# Minibinder interface notes: a pentatricopeptide repeat-containing protein

## The site and the starting design

The most distinctive feature of this site is a phenylalanine in a loop near the target's N-terminus, a large aromatic ring at the edge of a mostly helical surface. The target is a pentatricopeptide repeat-containing protein from Mesangiospermae, and the sequence used may be only one domain of it. Proteins of this family typically bind RNA.

Target sequence: MELQGFKPDRVAFIAVLTACRHGGLVREGMELFGQMKKSYGVDPEIDHYHCMVDLLARCGHHKEAEKMIAIMPFPPNALIWRSFLEGCRRHKTTEYQALGLTQLTNN

Starting binder, 68 residues: PSLLERVQRARSDREVFALGLRFVGNFVRGINTDRREARELRDALRRRGTTRALQLARILAREIERAQ

Predicted structure:
């Protein structure tokens, strides 16, 4: 809000990341996400990570989506795994990394 | 003043980015559906020419096309 000295808030970030997801704008989304904490002091939350995983997986960036899941500072929820797996199916990924990743989350 | 007017008056690139991000968020959420205002903001961001402003302009341009 304008009353907060021009600092972007979490709601603005998730909305714009969602726009990146709609448009398949991987580079822009990754840059925006990386700037949240480092440039603007906004810690990404689970919804921001989910949006990034969905974007990356939908656009065929399977390894980057895996890395996003691996670095998040909390356990991934089912929505994140569903988005990851759905993206892999859509891009006809032949790798069995989805099975291995599932094993990592089901311990 | 509107978010567009505030972006046009803004003196710093950080201010332009924060206000622009809020505008794009409102447009994506359907709070602001005015496509002419969105095109004006896109063009203002392009005139600024900074890396961050151009990133927002590309995102906004895509959302304007989706809104049609």
């Amino acid at each position: 809000m304008e009353l907060q000295g021009f600092k972007p808030d979490r709601v603005a970030f998730i909305a714009v990341l969602t726009a990146c997801r709609h448009g398949g704008l991987v580079r822009e989304g990754m840059e925006l996400f990386g700037q949240m904490k480092k440039s603007y002091g906004v810690d990404p939350e689970i919804d921001h990570y989910h949006c990034m995983v969905d974007l990356l997986a939908r656009c065929g960036h399977h390894k980057e989506a895996e890395k996003m899941i691996a670095i998040m500072p909390f356990p991934p929820n089912a929505l994140i795994w569903r988005s990851f797996l759905e993206g892999c199916r859509r891009h006809k990924t032949t790798e069995y990394q989805a099975l291995g990743l599932t094993q990592l989350t089901n311990n | 003043p509107s978010l567009l007017e505030r972006v046009q008056r803004a003196r710093s690139d950080r201010e332009v980015f924060a206000l622009g991000l809020r505008f794009v968020g409102n447009f994506v959420r359907g709070i602001n559906t005015d496509r002419r205002e969105a095109r004006e903001l896109r063009d203002a961001l392009r005139r600024r020419g900074t890396t961050r402003a151009l990133q927002l302009a590309r995102i906004l341009a895509r959302e304007i096309e989706r809104a049609q």

That phenylalanine is Phe6. Beyond it, the target offered a hydrophobic strip (Pro8, Ala12, Phe13, Val16, Leu32), an acidic pair (Glu28 and Glu31) and a polar end at Ser39 and Tyr40. The binder covered these with its helices 2 and 4. Structures and outcomes alike were computed by a model, and nothing here has been tested at the bench.

All mutations below are in the binder. Each mutant was built on the incumbent, and replaced it only when predicted to bind better.

## The Phe6 edge and the middle of helix 2

The F17E/L19P mutant was set against the incumbent, and its predicted binding was inferior. In the incumbent, the binder's Phe17 lay against the target's Pro8, Leu32 and Tyr40, while Leu19 covered Phe6. The model could not place the mutant reliably, so its new contacts are unknown. A likely reason is that a charge replaced an aromatic ring in greasy surroundings, though proline may have disturbed the helix too.

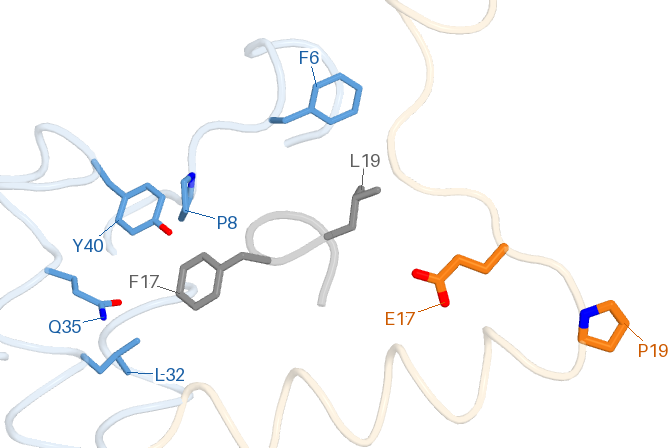
Close-up of F17E, L19P laid onto the earlier design's pose, with old side chains gray, new ones orange and target residues blue, including Phe6, Pro8, Leu32 and Tyr40. The close-ups each come from a single predicted structure, whose polar contacts are dashed; the text counts only contacts that most of the models share.

As a result of R6Y, in helix 1, predicted affinity was neither gained nor lost. Arg6 had only grazed the target's Phe6; Tyr6 lay against Met1 and Phe6. The pose shifted, and the binder's Leu3 and Arg22 also reached Phe6, while its Leu19 met the target's Leu3. Extra contact at this edge apparently added little.

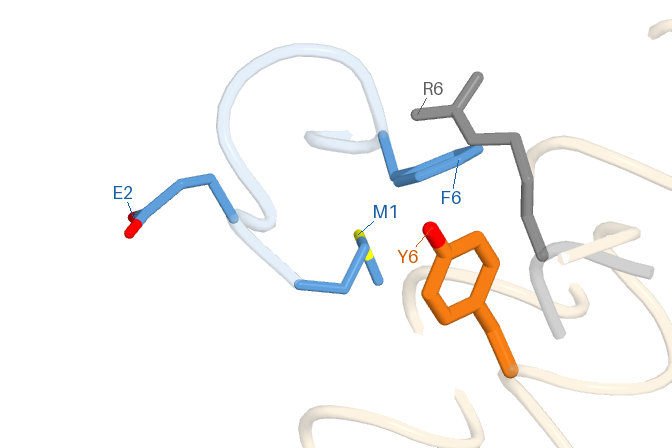
Close-up of R6Y with the target's Met1, Glu2 and Phe6.

With A18W/L21E/Q55H in place, the binder was expected to grip the target far more loosely than the incumbent. Ala18 had sat on the target's Phe6 and Pro8, Leu21 on Pro8, Ala12, Phe13 and Val16, and Gln55 had hydrogen-bonded to Glu31. No trustworthy complex emerged for the mutant. Glutamate's charge among those hydrophobic residues probably hurt, but the three mutations were not separated.

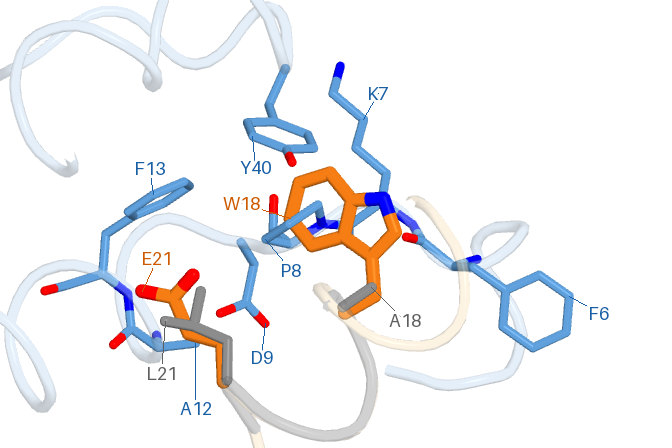
Close-up of L21E and A18W laid onto the earlier design's pose, with target residues including Phe6, Pro8, Phe13 and Tyr40.

The L19M mutant was compared with the incumbent and was predicted to be the inferior binder. Leu19 had covered the target's Phe6. Methionine is also hydrophobic, and with the mutant's placement uncertain, the contacts do not explain the loss.

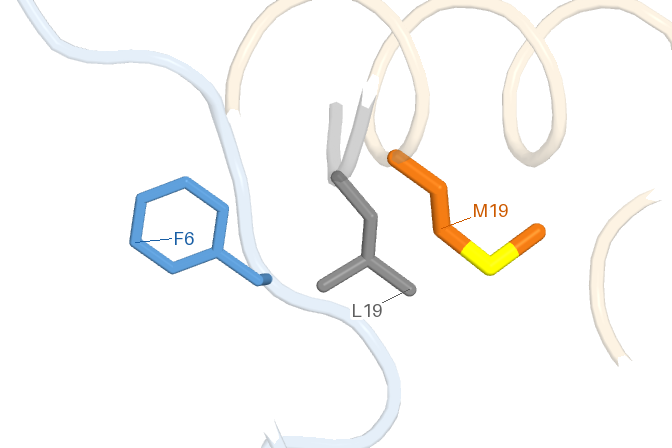
Close-up of L19M with the target's Phe6.

R29K left predicted affinity essentially unchanged. Arg29 had rested on the target's Ala15, and Lys29 did the same. The swap kept the positive charge, and Ala15 offers no charge to pair with it, which may be why little changed.

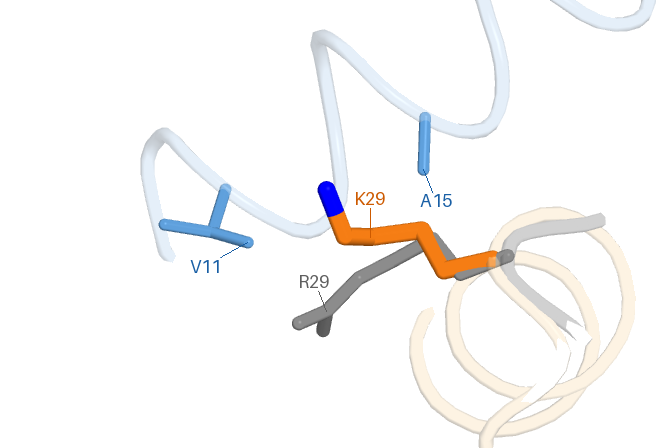
Close-up of R29K with the target's Val11 and Ala15.

Carrying R6K/E15P/R22G, the binder was predicted to hold the target more loosely than the incumbent did. Arg6 and Arg22 had made only marginal contact, with Phe6 and Ala12 respectively, while Glu15 had lain against Phe6. The mutant's pose was too uncertain to read. Proline and glycine both tend to weaken helices, a plausible reason, but the triple change assigns no blame.

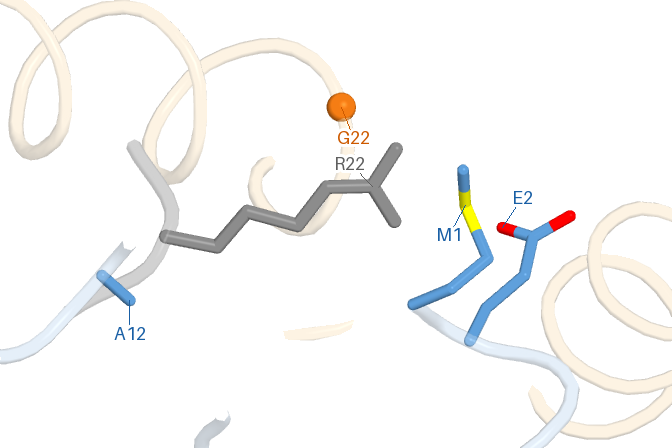
Close-up of R22G laid onto the earlier design's pose, with the target's Met1, Glu2 and Ala12.

## Where Phe6 meets Pro8

Next came R22Q, set against the same incumbent, and its predicted binding was far superior. Arg22 had made only slight contact with the target's Ala12. Gln22 lay on Phe6, and its side chain hydrogen-bonded to the backbone of Asp9. The pose shifted too: Arg14 gained a hydrogen bond from its own backbone to Tyr40, Glu15's side chain one to the backbone of Phe6, and Phe17 a contact with Gln35. An uncharged amide able to hydrogen-bond while resting on the ring may suit this spot. R22Q became the incumbent.

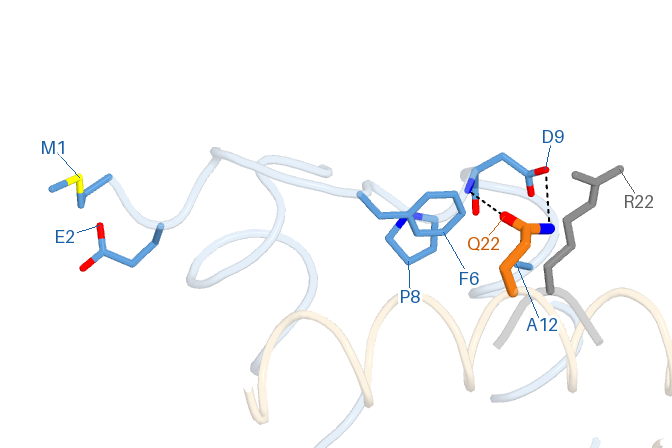
Close-up of R22Q with target residues including Phe6, Pro8, Asp9 and Ala12.

As a result of E15N/L21M/Q55K, predicted affinity was neither gained nor lost. Asn15 lost Glu15's hydrogen bond to the backbone of Phe6 and most of its contact there. Met21 kept Leu21's contacts with Pro8, Phe13, Val16 and Leu32, and Lys55 added a salt bridge with Glu31 to the contacts Gln55 had made with Glu28 and Glu31. Arg14's side chain now bonded to the backbone of Phe6, and Ile59 reached Leu32. Gains and losses may have balanced.

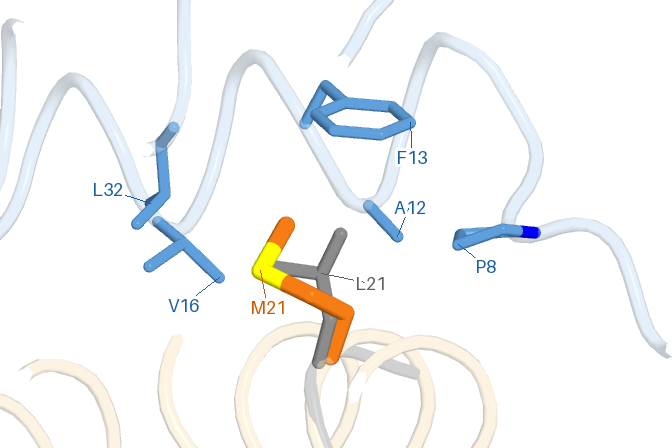
Close-up of L21M with the target's Pro8, Ala12, Phe13, Val16 and Leu32.

## Helix 4 over Ala19 and Glu28

Once E63L was made, the binder was predicted to grip the target far more loosely than the incumbent. Both Glu63 and Leu63 lay against the target's Ala19, so the local contact does not explain the drop. Elsewhere, Glu15 lost its bond to the backbone of Phe6, and Arg52 and Gln55 lost contact with Glu31.

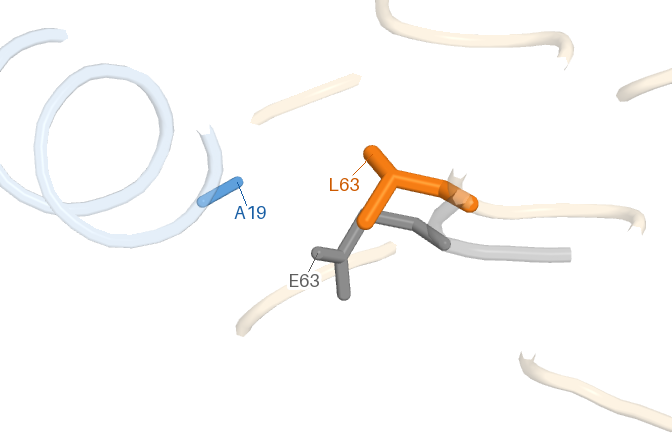
Close-up of E63L with the target's Ala19.

The R58E/I59Q mutant, measured against the incumbent, was predicted to be far inferior. Arg58 had formed a salt bridge with the target's Glu28, and Ile59 had nestled among Val16, Cys20, Leu25 and Glu28. The mutant could not be placed with confidence. Glu58 would probably have set like charge near Glu28, but I59Q may have contributed.

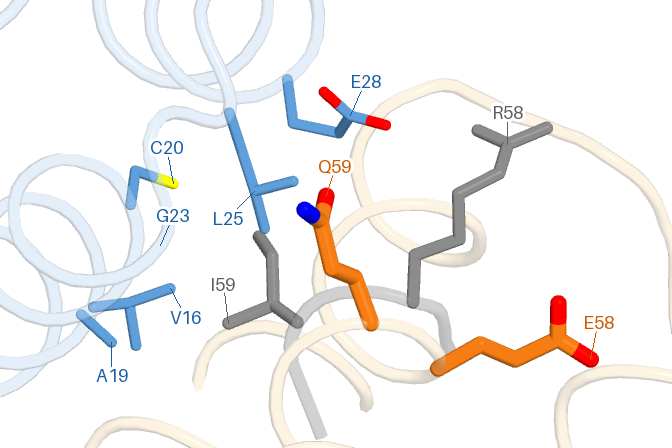
Close-up of I59Q and R58E laid onto the earlier design's pose, with target residues including Val16, Cys20, Leu25 and Glu28.

## Helix 2 over Ala12 and Ala15

As a result of E15D/G25A, predicted affinity was gained. Asp15 lost Glu15's hydrogen bond and kept only light contact with Phe6. Ala25 sat firmly on the target's Ala12, which Gly25 had only brushed. Leu21 also reached Ala12, Arg52 bonded to Tyr40 and Arg66 met His22, while Gln22 lost its bond to Asp9, Arg14 its backbone bond to Tyr40 and Ala18 its contact with Tyr40. Alanine's added methyl group may have helped, though the pair was not split. Both mutations were carried forward.

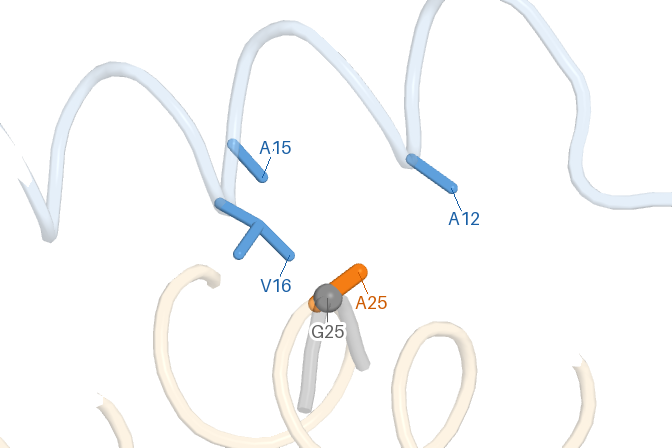
Close-up of G25A with the target's Ala12, Ala15 and Val16.

With R6N/R29E/R52S, the binder was predicted to grip the target about as tightly as the incumbent. Asn6 touched the target's Leu3, where Arg6 had grazed Phe6. Glu29 kept Ala15 but gave up Val11, and Ser52 lost Arg52's hydrogen bonds to Gln35 and Tyr40. Ala18 regained Tyr40, while Val28 lost Ala15. The contacts do not show why the loss of Arg52's bonds cost so little.

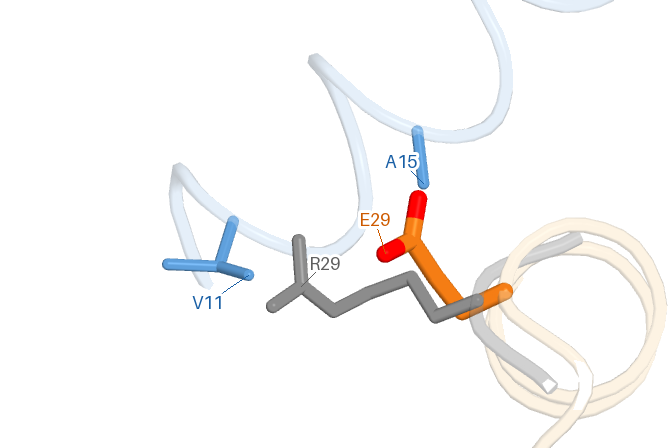
Close-up of R29E with the target's Val11 and Ala15.

L21D was then compared with the incumbent, and its predicted binding was far inferior. Leu21 had touched the target's Pro8, Ala12, Phe13, Val16 and Leu32. The model gave no dependable placement for Asp21, but a charged side chain is poorly suited to such hydrophobic company.

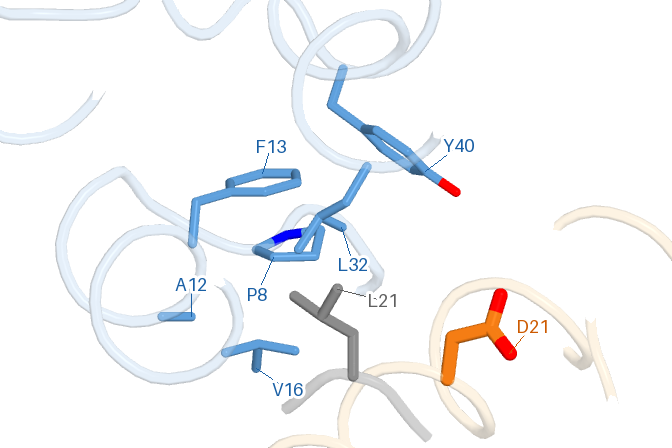
Close-up of L21D laid onto the earlier design's pose, with target residues including Pro8, Ala12, Phe13, Val16 and Leu32.

## Helix 4 along Glu28 and Glu31

As a result of Q8R/A53N/Q55S, predicted affinity rose. Positions 8 and 53 had no steady target contact before or after, and Ser55 kept Gln55's contacts with the target's Glu28 and Glu31. Arg14 regained its backbone bond to Tyr40, Arg52 met Glu31 and Arg58 lay closer along Glu28, while Arg29 lost Val11 and Arg66 lost His22. These shifts do not reveal which mutation mattered. All three joined the incumbent.

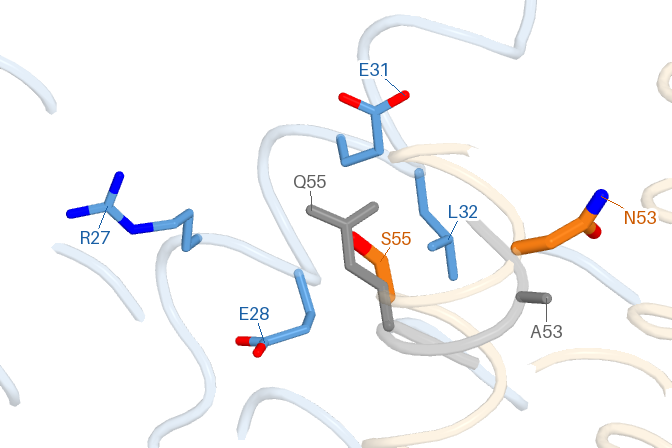
Close-up of Q55S and A53N with the target's Arg27, Glu28, Glu31 and Leu32.

Once I59V was made, the binder was predicted to hold the target about as tightly as the incumbent. Val59 kept Val16 and Leu25 but lost Ile59's contacts with Cys20, Glu28 and Leu32. Leu21 also lost Leu32, while Arg52 bonded to Ser39 and Arg58 reached Leu25. Valine is only slightly smaller and still hydrophobic, which may explain the tolerance.

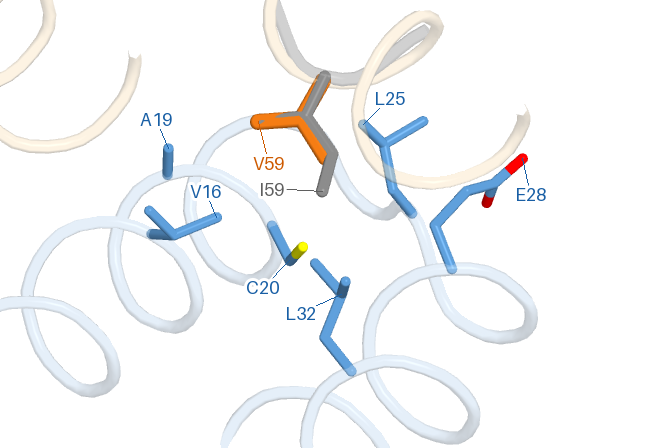
Close-up of I59V with target residues including Val16, Cys20, Leu25, Glu28 and Leu32.

The S55E/I59V mutant was set against the incumbent, and its predicted binding was indistinguishable. Glu55 formed a salt bridge with the target's Arg27 but sat close to the like-charged Glu28, effects that may have offset each other. Val59 this time kept Cys20, Leu25 and Glu28. Arg52 bonded to Ser39 and Leu56 reached Leu32, which Leu21 lost.

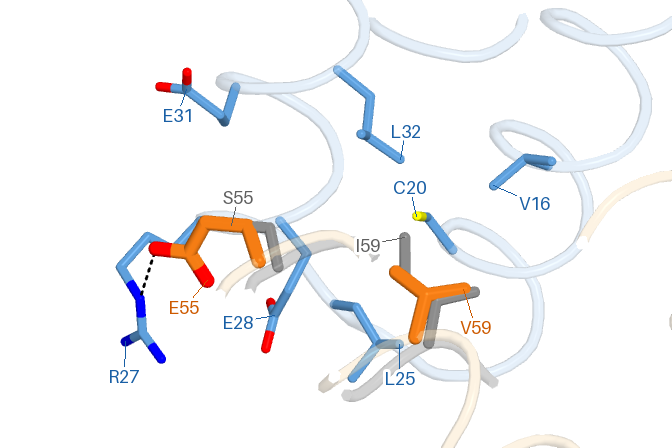
Close-up of I59V and S55E with target residues including Leu25, Arg27, Glu28 and Glu31.

## The strip from Pro8 to Val16

As a result of L21K, predicted affinity was heavily lost. Lys21 made a salt bridge with the target's Asp9 and touched Phe13 and Tyr40, but gave up Leu21's contacts with Pro8, Val16 and Leu32. Arg14 lost contact with Tyr40, Ala18 with Pro8 and Gln22 with Phe6. The new charge pair probably did not repay the lost hydrophobic contact.

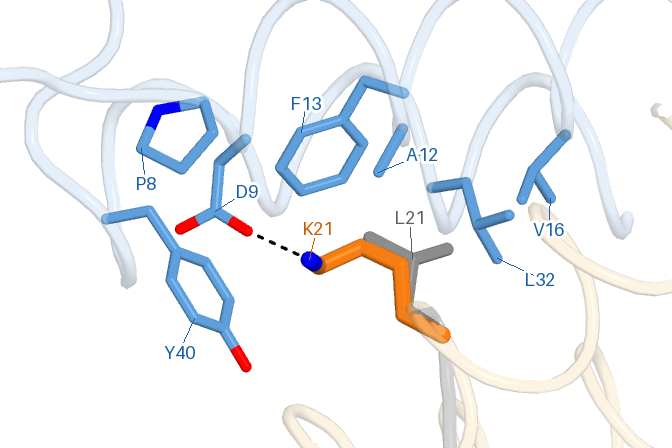
Close-up of L21K with target residues including Pro8, Asp9, Phe13, Val16 and Tyr40.

Bearing R6Y/A25I, the binder was expected to grip the target far more loosely than the incumbent. Tyr6 found no steady contact. Ile25 kept Ala12 and added Pro8, yet Arg14 lost its hydrogen bonds to Ser39 and Tyr40 and its contact with Tyr40. Leu21 gained Tyr40 and Arg66 gained His22. Isoleucine's bulk may have unsettled the helix's fit, though the two mutations were not separated here.

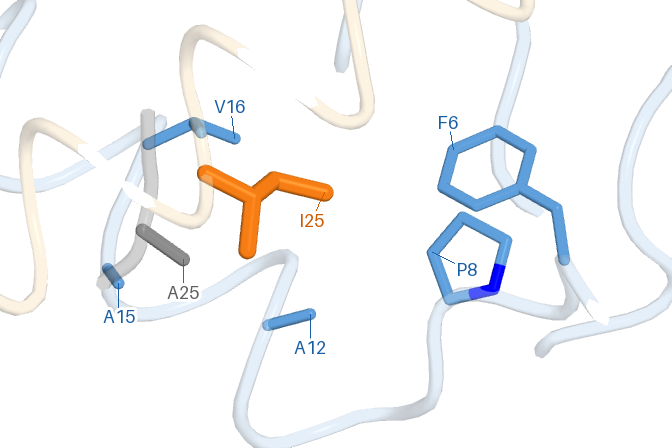
Close-up of A25I with target residues including Phe6, Pro8, Ala12 and Val16.

## The final design

The overall best was the incumbent carrying Q8R, E15D, R22Q, G25A, A53N and Q55S, predicted to bind far better than the starting design.

Final binder: PSLLERVRRARSDRDVFALGLQFVANFVRGINTDRREARELRDALRRRGTTRNLSLARILAREIERAQ

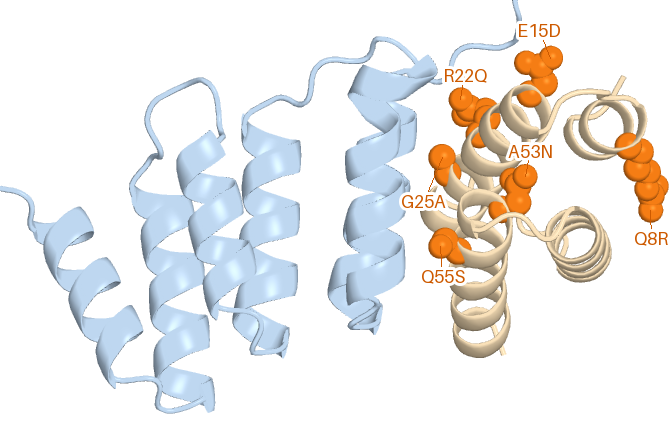
The whole final complex, with the target pale blue, the binder pale orange and the side chains that differ from the start shown as orange spheres.

## What this target wants from a binder

The predictions favor a hydrophobic core on helix 2. Position 21 carries it: leucine served well and methionine was tolerated within a group, but aspartate or lysine alone was very costly, and glutamate appeared in a failing group. Leucine is preferred at 19 over methionine. Phenylalanine at 17 looks useful, though its replacement was tested only alongside L19P.

Near Phe6, glutamine at 22 was strongly favored over arginine. Its contact with the ring lasted into the final design; its bond to Asp9 did not. Small residues seem to suit 18 and 25, with the caveat that tryptophan and isoleucine there were tried only in combinations.

On helix 4, position 59 wants a hydrophobic side chain, and isoleucine and valine performed alike. Arginine at 58 suits Glu28, although its reversal came together with I59Q. Glutamate at 63 is worth keeping, for reasons the contacts leave unclear.

Positions 6 and 29 appear tolerant, as does 55, where several polar or charged side chains were accepted within groups. The predictions advise against charge in the hydrophobic strip and, more tentatively, against proline in helix 2 or bulk at 18 and 25.